Side-chain edits to a minibinder against S-protein homolog 2

The binder covered a surface of S-protein homolog 2, from Brassicaceae, where phenylalanine-bearing loops adjoin a partly charged stretch of strands. The binding outcomes reported here are predictions, drawn from computed structures of the two proteins together, and nothing was measured.

Target sequence, possibly a single domain: MDIPKQYLSLFILIIFITTKLSQADHKNDIPVPNDPSSTNSVFPTSKRTVEINNDLGNQLTLLYHCKSKDDDLGNRTLQPGESWSFSFGRQFFGRTLYFCSFSWPNESHSFDIYKDHRDSGGDNKCESDRCVWKIRRNGPCRFNDETKQFDLCYPWNKSLY

Starting binder, 63 residues: QQLTPLDQQELQFGMQQMQNINQLSPQQRDELFRGFGMHLYRVYLKLRFGMDDDDLDEDQRRQ

Co-folded model of the target and the binder:
Amino acid sequence: MDIPKQYLSLFILIIFITTKLSQADHKNDIPVPNDPSSTNSVFPTSKRTVEINNDLGNQLTLLYHCKSKDDDLGNRTLQPGESWSFSFGRQFFGRTLYFCSFSWPNESHSFDIYKDHRDSGGDNKCESDRCVWKIRRNGPCRFNDETKQFDLCYPWNKSLY
Amino acid sequence: QQLTPLDQQELQFGMQQMQNINQLSPQQRDELFRGFGMHLYRVYLKLRFGMDDDDLDEDQRRQ
């Protein structure tokens, strides 16, 4: 669908004004106290679940820490072959990002374990509400609903250290 | 650069709700303006400054 440039310019101007006025805080997932917005919402919401599996091999324990701008999921460990999962509510216009550090002896890495434009949009999105990852030494691989294999493999994020 | 399929879907939805604005409660209108407003700002950054989704993600990580 082509959007006429006149409308885009008008919307952008309005957005500049409203964004500056409401640069406000904020958390994406908030019910304000006593605010019934979740029951009267215009926007569809959906639950997403991310599952992390330790597939390092060599009996290695995986240490990891995941967070978003609003949530800190804490320092955690997975024994060989163990899995862990977390869930969140995806807002229709939101851009949810969870990013994690992963480490084991002599190795420290980072990866964005969930982001909307990769995992809920585009060609390789999770087809269900569950995005399942295997953490391997060379990088994480996600379950591909088309092939039924963990063949969507990504490099670790570039080092920030 | 190019808008993703998700960006386009969200634009279409927001435009449809704007056409229906008289049917919305004041609370629903506020939610629409805030949510669609953020979306339009992200689209503006992509079109005006050439940012991609990775650039927007990096900005979010710094927050």
């Amino acid at each position: 669908m082509d959007i006429p440039k006149q409308y885009l310019s008008l919307f952008i101007l309005i957005i500049f004004i409203t964004t500056k006025l409401s640069q406000a805080d904020h958390k994406n997932d908030i019910p304000v106290p006593n605010d019934p917005s979740s029951t009267n919402s215009v926007f569809p919401t959906s639950k997403r679940t991310v599952e992390i599996n330790n597939d390092l091999g060599n009996q290695l324990t995986l240490l990891y820490h995941c967070k978003s701008k609003d949530d800190d999921l804490g320092n955690r460990t997975l024994q060989p072959g163990e899995s862990w999962s977390f869930s969140f509510g995806r807002q229709f216009f939101g851009r949810t990002l969870y990013f994690c550090s992963f480490s084991w002896p002599n190795e420290s890495h980072s990866f964005d374990i969930y982001k909307d434009h990769r995992d809920s949009g585009g060609d390789n999105k999770c087809e269900s509400d569950r995005c399942v990852w295997k953490i391997r030494r060379n990088g994480p691989c996600r379950f591909n609903d088309e092939t039924k294999q963990f063949d969507l493999c990504y490099p670790w994020n570039k080092s920030l250290y | 650069q190019q808008l993703t399929p998700l960006d386009q879907q969200e634009l279409q939805f927001g435009m449809q709700q704007m056409q229906n604005i008289n049917q919305l409660s004041p609370q629903q209108r506020d939610e629409l303006f805030r949510g669609f407003g953020m979306h339009l700002y992200r689209v503006y950054l992509k079109l005006r400054f050439g940012m991609d989704d990775d650039d927007l993600d990096e900005d979010q990580r710094r927050q």

Initially, binder helices 1 and 2 lay against target V42, F43, F92 and F93, with salt bridges from binder D7 and E10 to target R95. Helix 3 reached target L97, F99, D112, K115 and H117. Each trial was compared with the working design, the best so far. Edited positions always belong to the binder.

Trial 1. With L to I at position 24 and L to E at position 40, the binder came out behind in the prediction. L24, in a loop, had touched target V42, and L40, in helix 2, target F11. A carboxylate would suit that aromatic neighbor poorly, but the variant could not be placed reliably, leaving the cause uncertain.

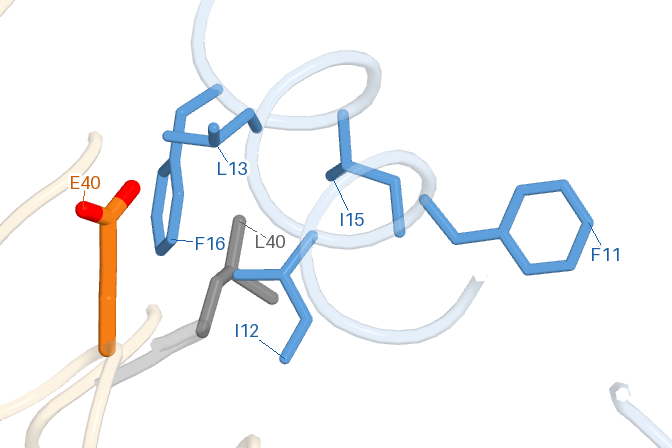
L to E at position 40 near target F11, with the old side chain gray, the new one orange and target residues blue. In every panel, a dashed line is a polar contact in that particular model; only those that persist from model to model count as bonds in the text.

Trial 2. L to R at position 32 and D to S at position 57 underperformed in silico. L32 had rested on target F43, while D57 formed a salt bridge with target K115 and a hydrogen bond with H117. No dependable pose emerged. Adding charge beside a ring and removing it beside a lysine were both plausible liabilities.

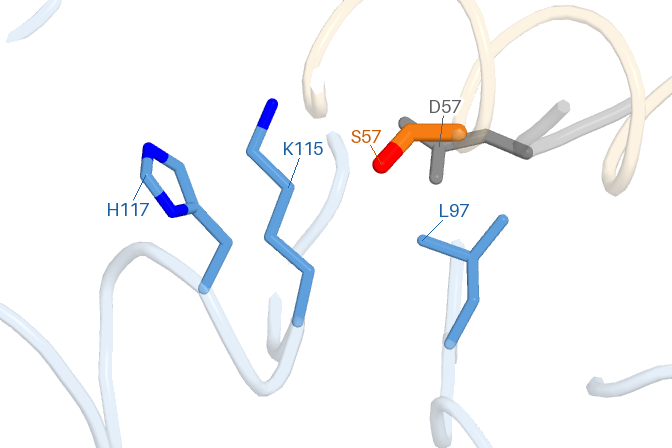
D to S at position 57, with target L97, K115 and H117.

Trial 3. M to Y at position 15 and Y to W at position 44 left the prediction essentially unchanged. Neither original residue had a steady target contact. Y15 reached target T19, but W44 found no partner, and the shifted binder lost the hydrogen bond from its Q28 to the backbone of target N40. Neither edit was kept.

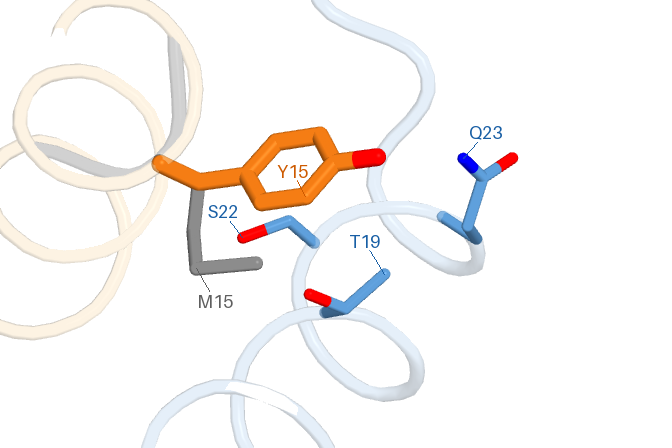
M to Y at position 15, overlaid near target T19, S22 and Q23.

Trial 4. L to F at position 32 and D to K at position 59 were favored by the calculation. In a shifted pose, F32 on helix 2 contacted both target F43 and F93, whereas leucine had reached only F43. Position 59 had no steady partner before or after. Aromatic packing was the likelier explanation, although the edits were not separated. Both entered the working design.

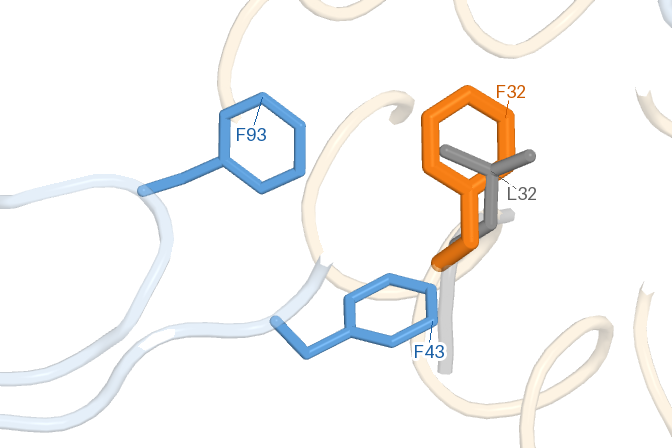
L to F at position 32, overlaid with target F43 and F93.

Trial 5. E to D at position 10 and L to M at position 24 were predicted to destabilize the complex. The shorter acid on helix 1 still lay against target F93, and methionine lost leucine's marginal contact with target V42. These small differences did not clearly explain the decline.

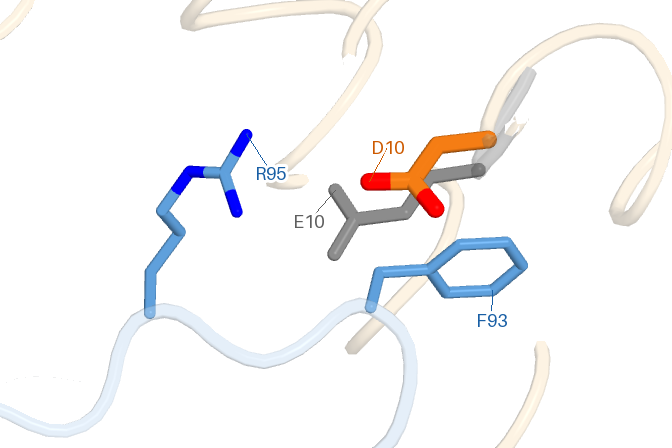
E to D at position 10, overlaid with target F93 and R95.

Trial 6. L to I at position 6 and V to L at position 43 performed on a par with the working design in silico. Position 6 exchanged target H117 for G121, L43 gained target I17, and binder F33 met target L10. The added hydrophobic contacts brought no evident benefit, and the edits were dropped.

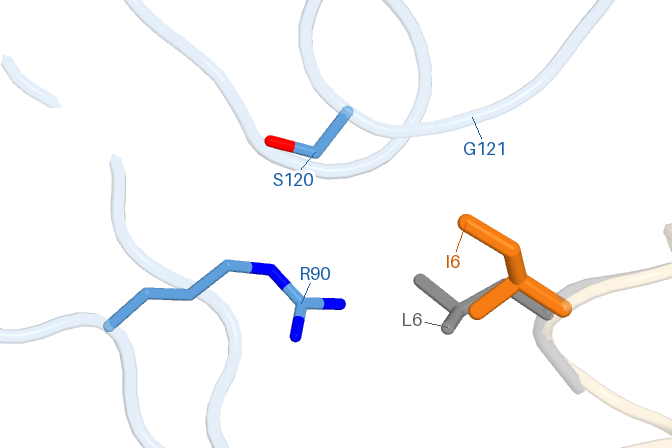
L to I at position 6, overlaid near target R90, S120 and G121.

Trial 7. E to L at position 10 and R to G at position 48 came out far behind in the prediction. Leucine touched target F92 as well as F93, and position 48 remained without a steady partner. Contacts alone did not account for this. Losing an acid near target R90 and R95 may have mattered, as may placing flexible glycine in helix 2.

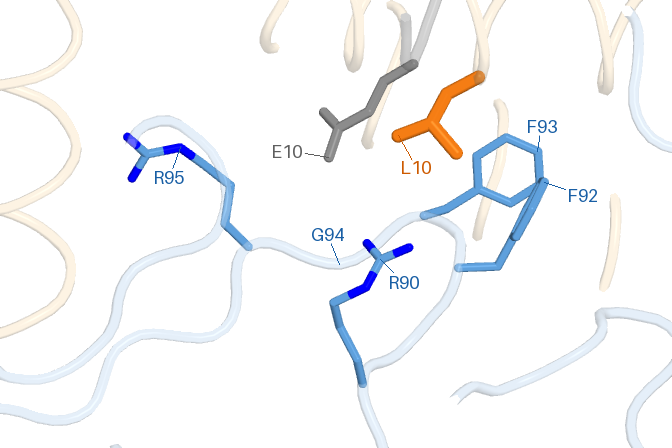
E to L at position 10, with target R90, F92, F93 and R95.

Trial 8. The calculation disfavored Q to H at position 28 combined with D to I at position 57. H28 gained contact with target V42 and a hydrogen bond to the N40 backbone. I57 lay on target L97, giving up aspartate's bonds to K115 and H117. Binder D54 took over those partners in the shifted pose, apparently without compensating. As in trial 2, the result suggested a preference for the acid at 57.

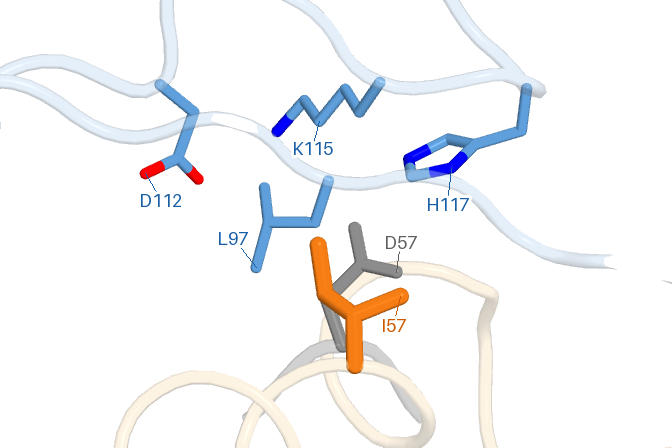
D to I at position 57, overlaid with target L97, D112, K115 and H117.

Trial 9. Y to L at position 41 and L to F at position 56 outperformed the working design in silico. Neither site had held a steady contact, and afterward L41 only grazed target L13 while F56 had none. Elsewhere, binder L6 gained target R95 and D116, and binder E10 hydrogen-bonded to the target F93 backbone, although binder F32 lost target F43. The benefit may therefore have been indirect. Both edits were carried forward.

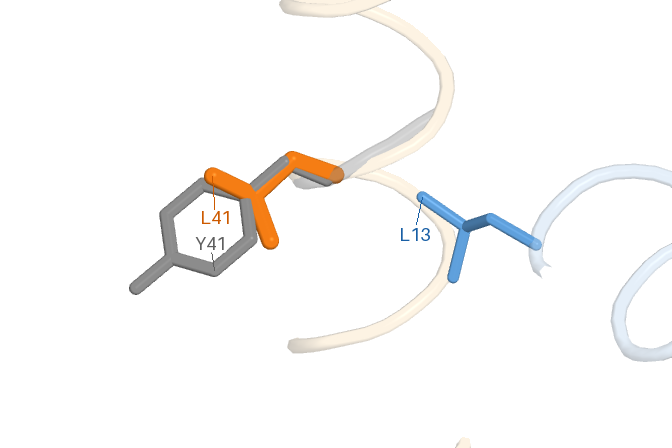
Y to L at position 41, overlaid near target L13.

Trial 10. F to L at position 33 and F to Q at position 36 were predicted to destabilize the complex substantially. As the binder shifted, position 33 moved from target Y7 and L10 to L21, and binder E10 lost its bonds to target R90 and F93. Q36 still touched target F93, but a polar amide was probably a poor substitute for a ring on that hydrophobic surface.

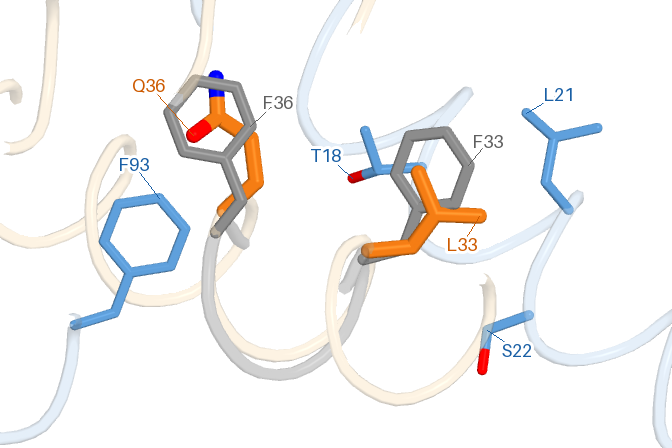
F to L at position 33 and F to Q at position 36, overlaid with target T18, L21, S22 and F93.

Trial 11. E to S at position 31 and F to K at position 33 made no appreciable difference to the prediction. Serine lost glutamate's hydrogen bond to target S41 and its contact with F43. In the altered pose, K33 traded target Y7 and L10 for a salt bridge with D25. The edits were not retained, but tolerance at 33 pointed toward position 36 as the main cost in trial 10.

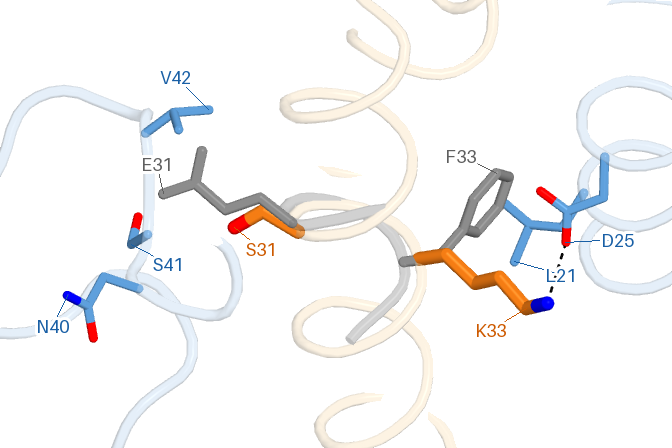
E to S at position 31 and F to K at position 33, overlaid with target D25, S41 and V42.

Trial 12. E to T at position 31 and R to I at position 61 underperformed by a wide margin in silico. The pose moved, and T31 only brushed target N40. R61, on helix 3, had lain against target F99 and paired with D112, whereas isoleucine reached only L97. Because serine had been tolerated at 31, losing the long, charged arginine was the likelier cause.

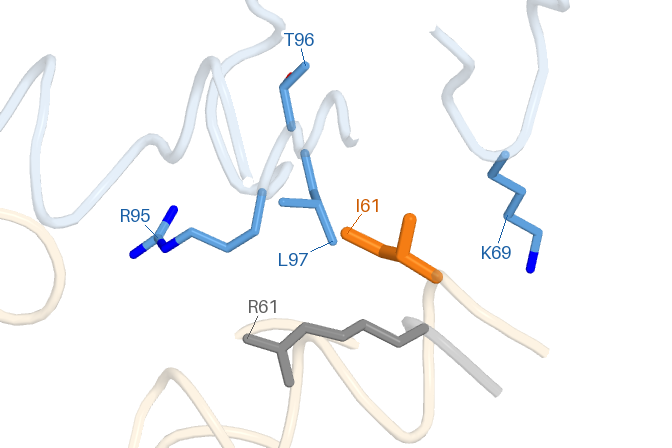
R to I at position 61, overlaid near target K69, R95 and L97.

Trial 13. G to L at position 35 and M to W at position 38 were predicted to stabilize the complex. Glycine had scarcely reached the target, but leucine, in a shifted pose, nestled among target P36, F43, Q91 and F93. Where methionine had no steady partner, tryptophan covered target V32, P33, D35 and P36 and hydrogen-bonded to D35. Together they appeared to fill unused space between helix 2 and the target loops. Both joined the working design.

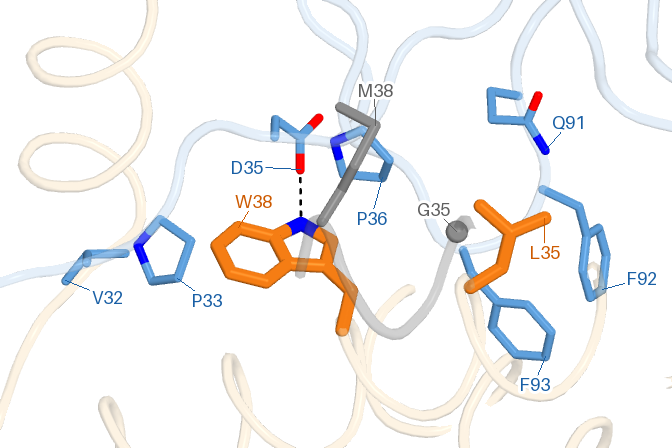
G to L at position 35 and M to W at position 38, with target V32, P33, D35, P36, Q91 and F93.

Trial 14. The calculation was indifferent to E to L at position 31 paired with F to S at position 33. L31 kept target F43 but lost S41 and V42, while position 33 moved from target Q6 and Y7 to L21. Both sites again seemed permissive, and the working design stood.

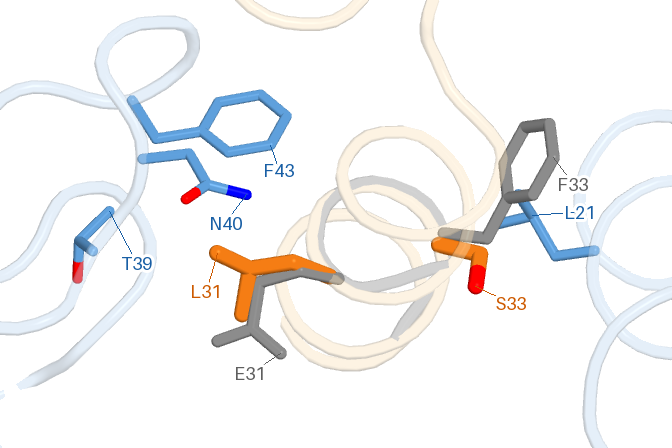
E to L at position 31 and F to S at position 33, overlaid with target L21, N40 and F43.

Trial 15. R to F at position 42 and K to Y at position 59 came out behind in the prediction. F42 still touched target R95 but lost arginine's salt bridge to D35 and hydrogen bond to the F93 backbone. Y59 lost lysine's contacts with target V32, including a backbone hydrogen bond. The binder shifted, and its D53 and D57 replaced D7 and E10 as partners of target R95. Removing a like charge beside that arginine apparently did not repay the lost bonds.

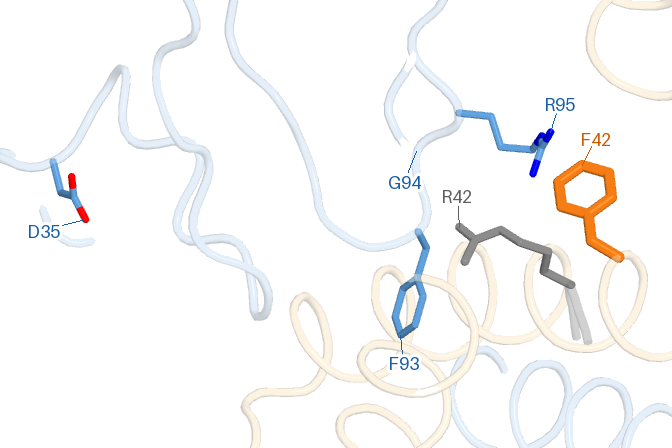
R to F at position 42, with target D35, F93 and R95.

Trial 16. W to R at position 38 and Q to W at position 60 were strongly disfavored by the calculation. R38 held none of tryptophan's contacts with the target loop from V32 to P36. In the displaced pose, W60 touched target K69, abandoning glutamine's contacts with D35 and L97 and its hydrogen bond to the R95 backbone. Either loss could have been costly.

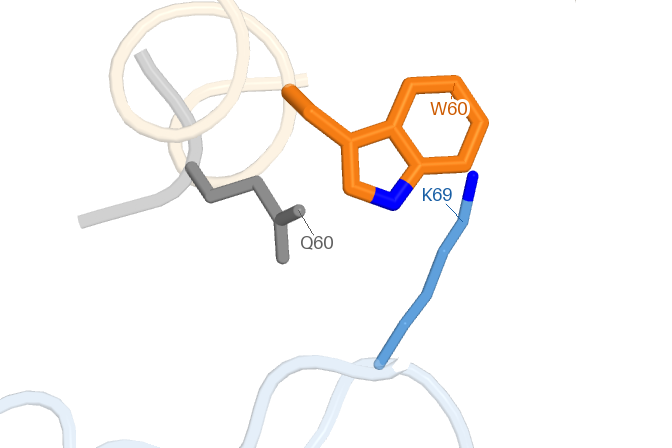
Q to W at position 60, overlaid with target K69.

Trial 17. With F to L at position 13 and R to Q at position 34, the binder came out level in the prediction. Despite a shift, L13 kept target F92 and F93 and added F43, suggesting that an aliphatic side chain sufficed. Q34 lost only faint contacts with target P36 and S37. Neither edit was adopted.

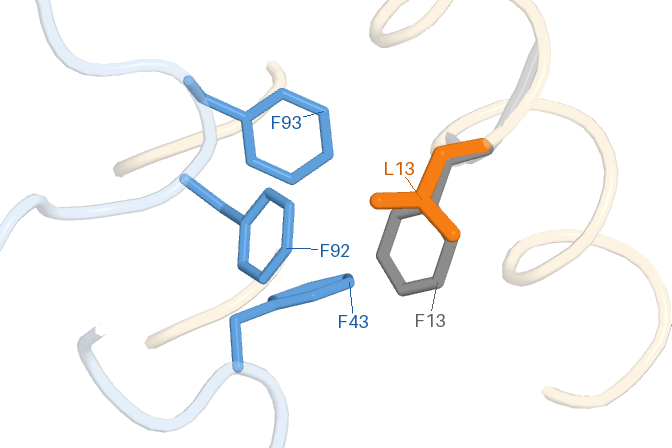
F to L at position 13, overlaid with target F43, F92 and F93.

Trial 18. Q to N at position 28 and D to F at position 53 underperformed badly in silico. Q28 had rested on target V42 and D53 on target H117. The variant had no trustworthy pose, so the effects of shortening the amide and replacing the acid with a ring remained unresolved.

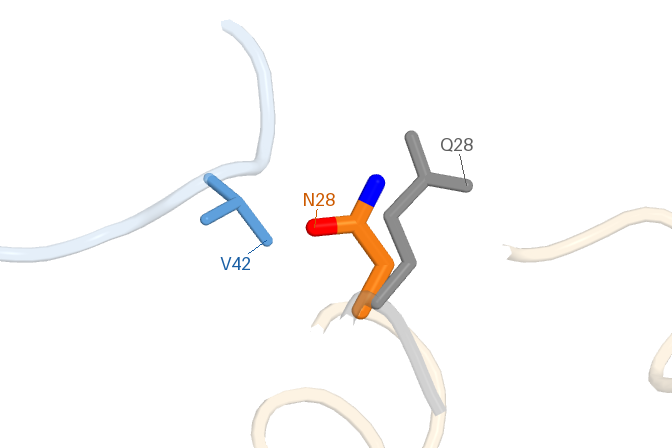
Q to N at position 28, laid onto the earlier pose beside target V42.

The best design overall came from trial 13 and carried F32, L35, W38, L41, F56 and K59. It came out far ahead of the starting binder in the prediction, with a confidently modeled interface.

Final binder: QQLTPLDQQELQFGMQQMQNINQLSPQQRDEFFRLFGWHLLRVYLKLRFGMDDDDFDEKQRRQ

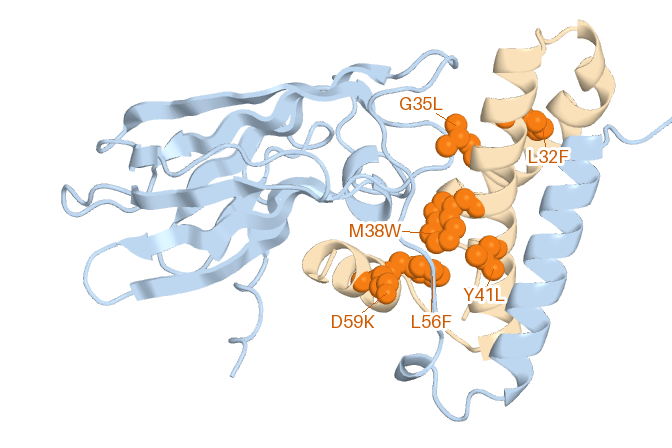
The final complex, with the target pale blue, the binder pale orange and side chains differing from the start as orange spheres.

For this target, the predictions favored a hydrophobic center: binder F32, L35 and F36 around target F43 and F93, F or L at binder position 13, and binder W38 across the target loop from V32 to P36. Around it they favored matched charges and hydrogen bonds: binder E10 with target R90 and R95, binder R42 with target D35, binder D57 with target K115 and H117, and binder R61 with target D112. Binder K59 and Q60 bonded to the target backbone. Positions 31 and 33 tolerated varied chemistry. The calculations disfavored polar replacements at 32, 36 and 38, hydrophobic replacements for the polar residues at 10, 42, 53, 57 and 59 to 61, and glycine at 48. Because every edit was tested in a pair, these individual preferences remained inferences.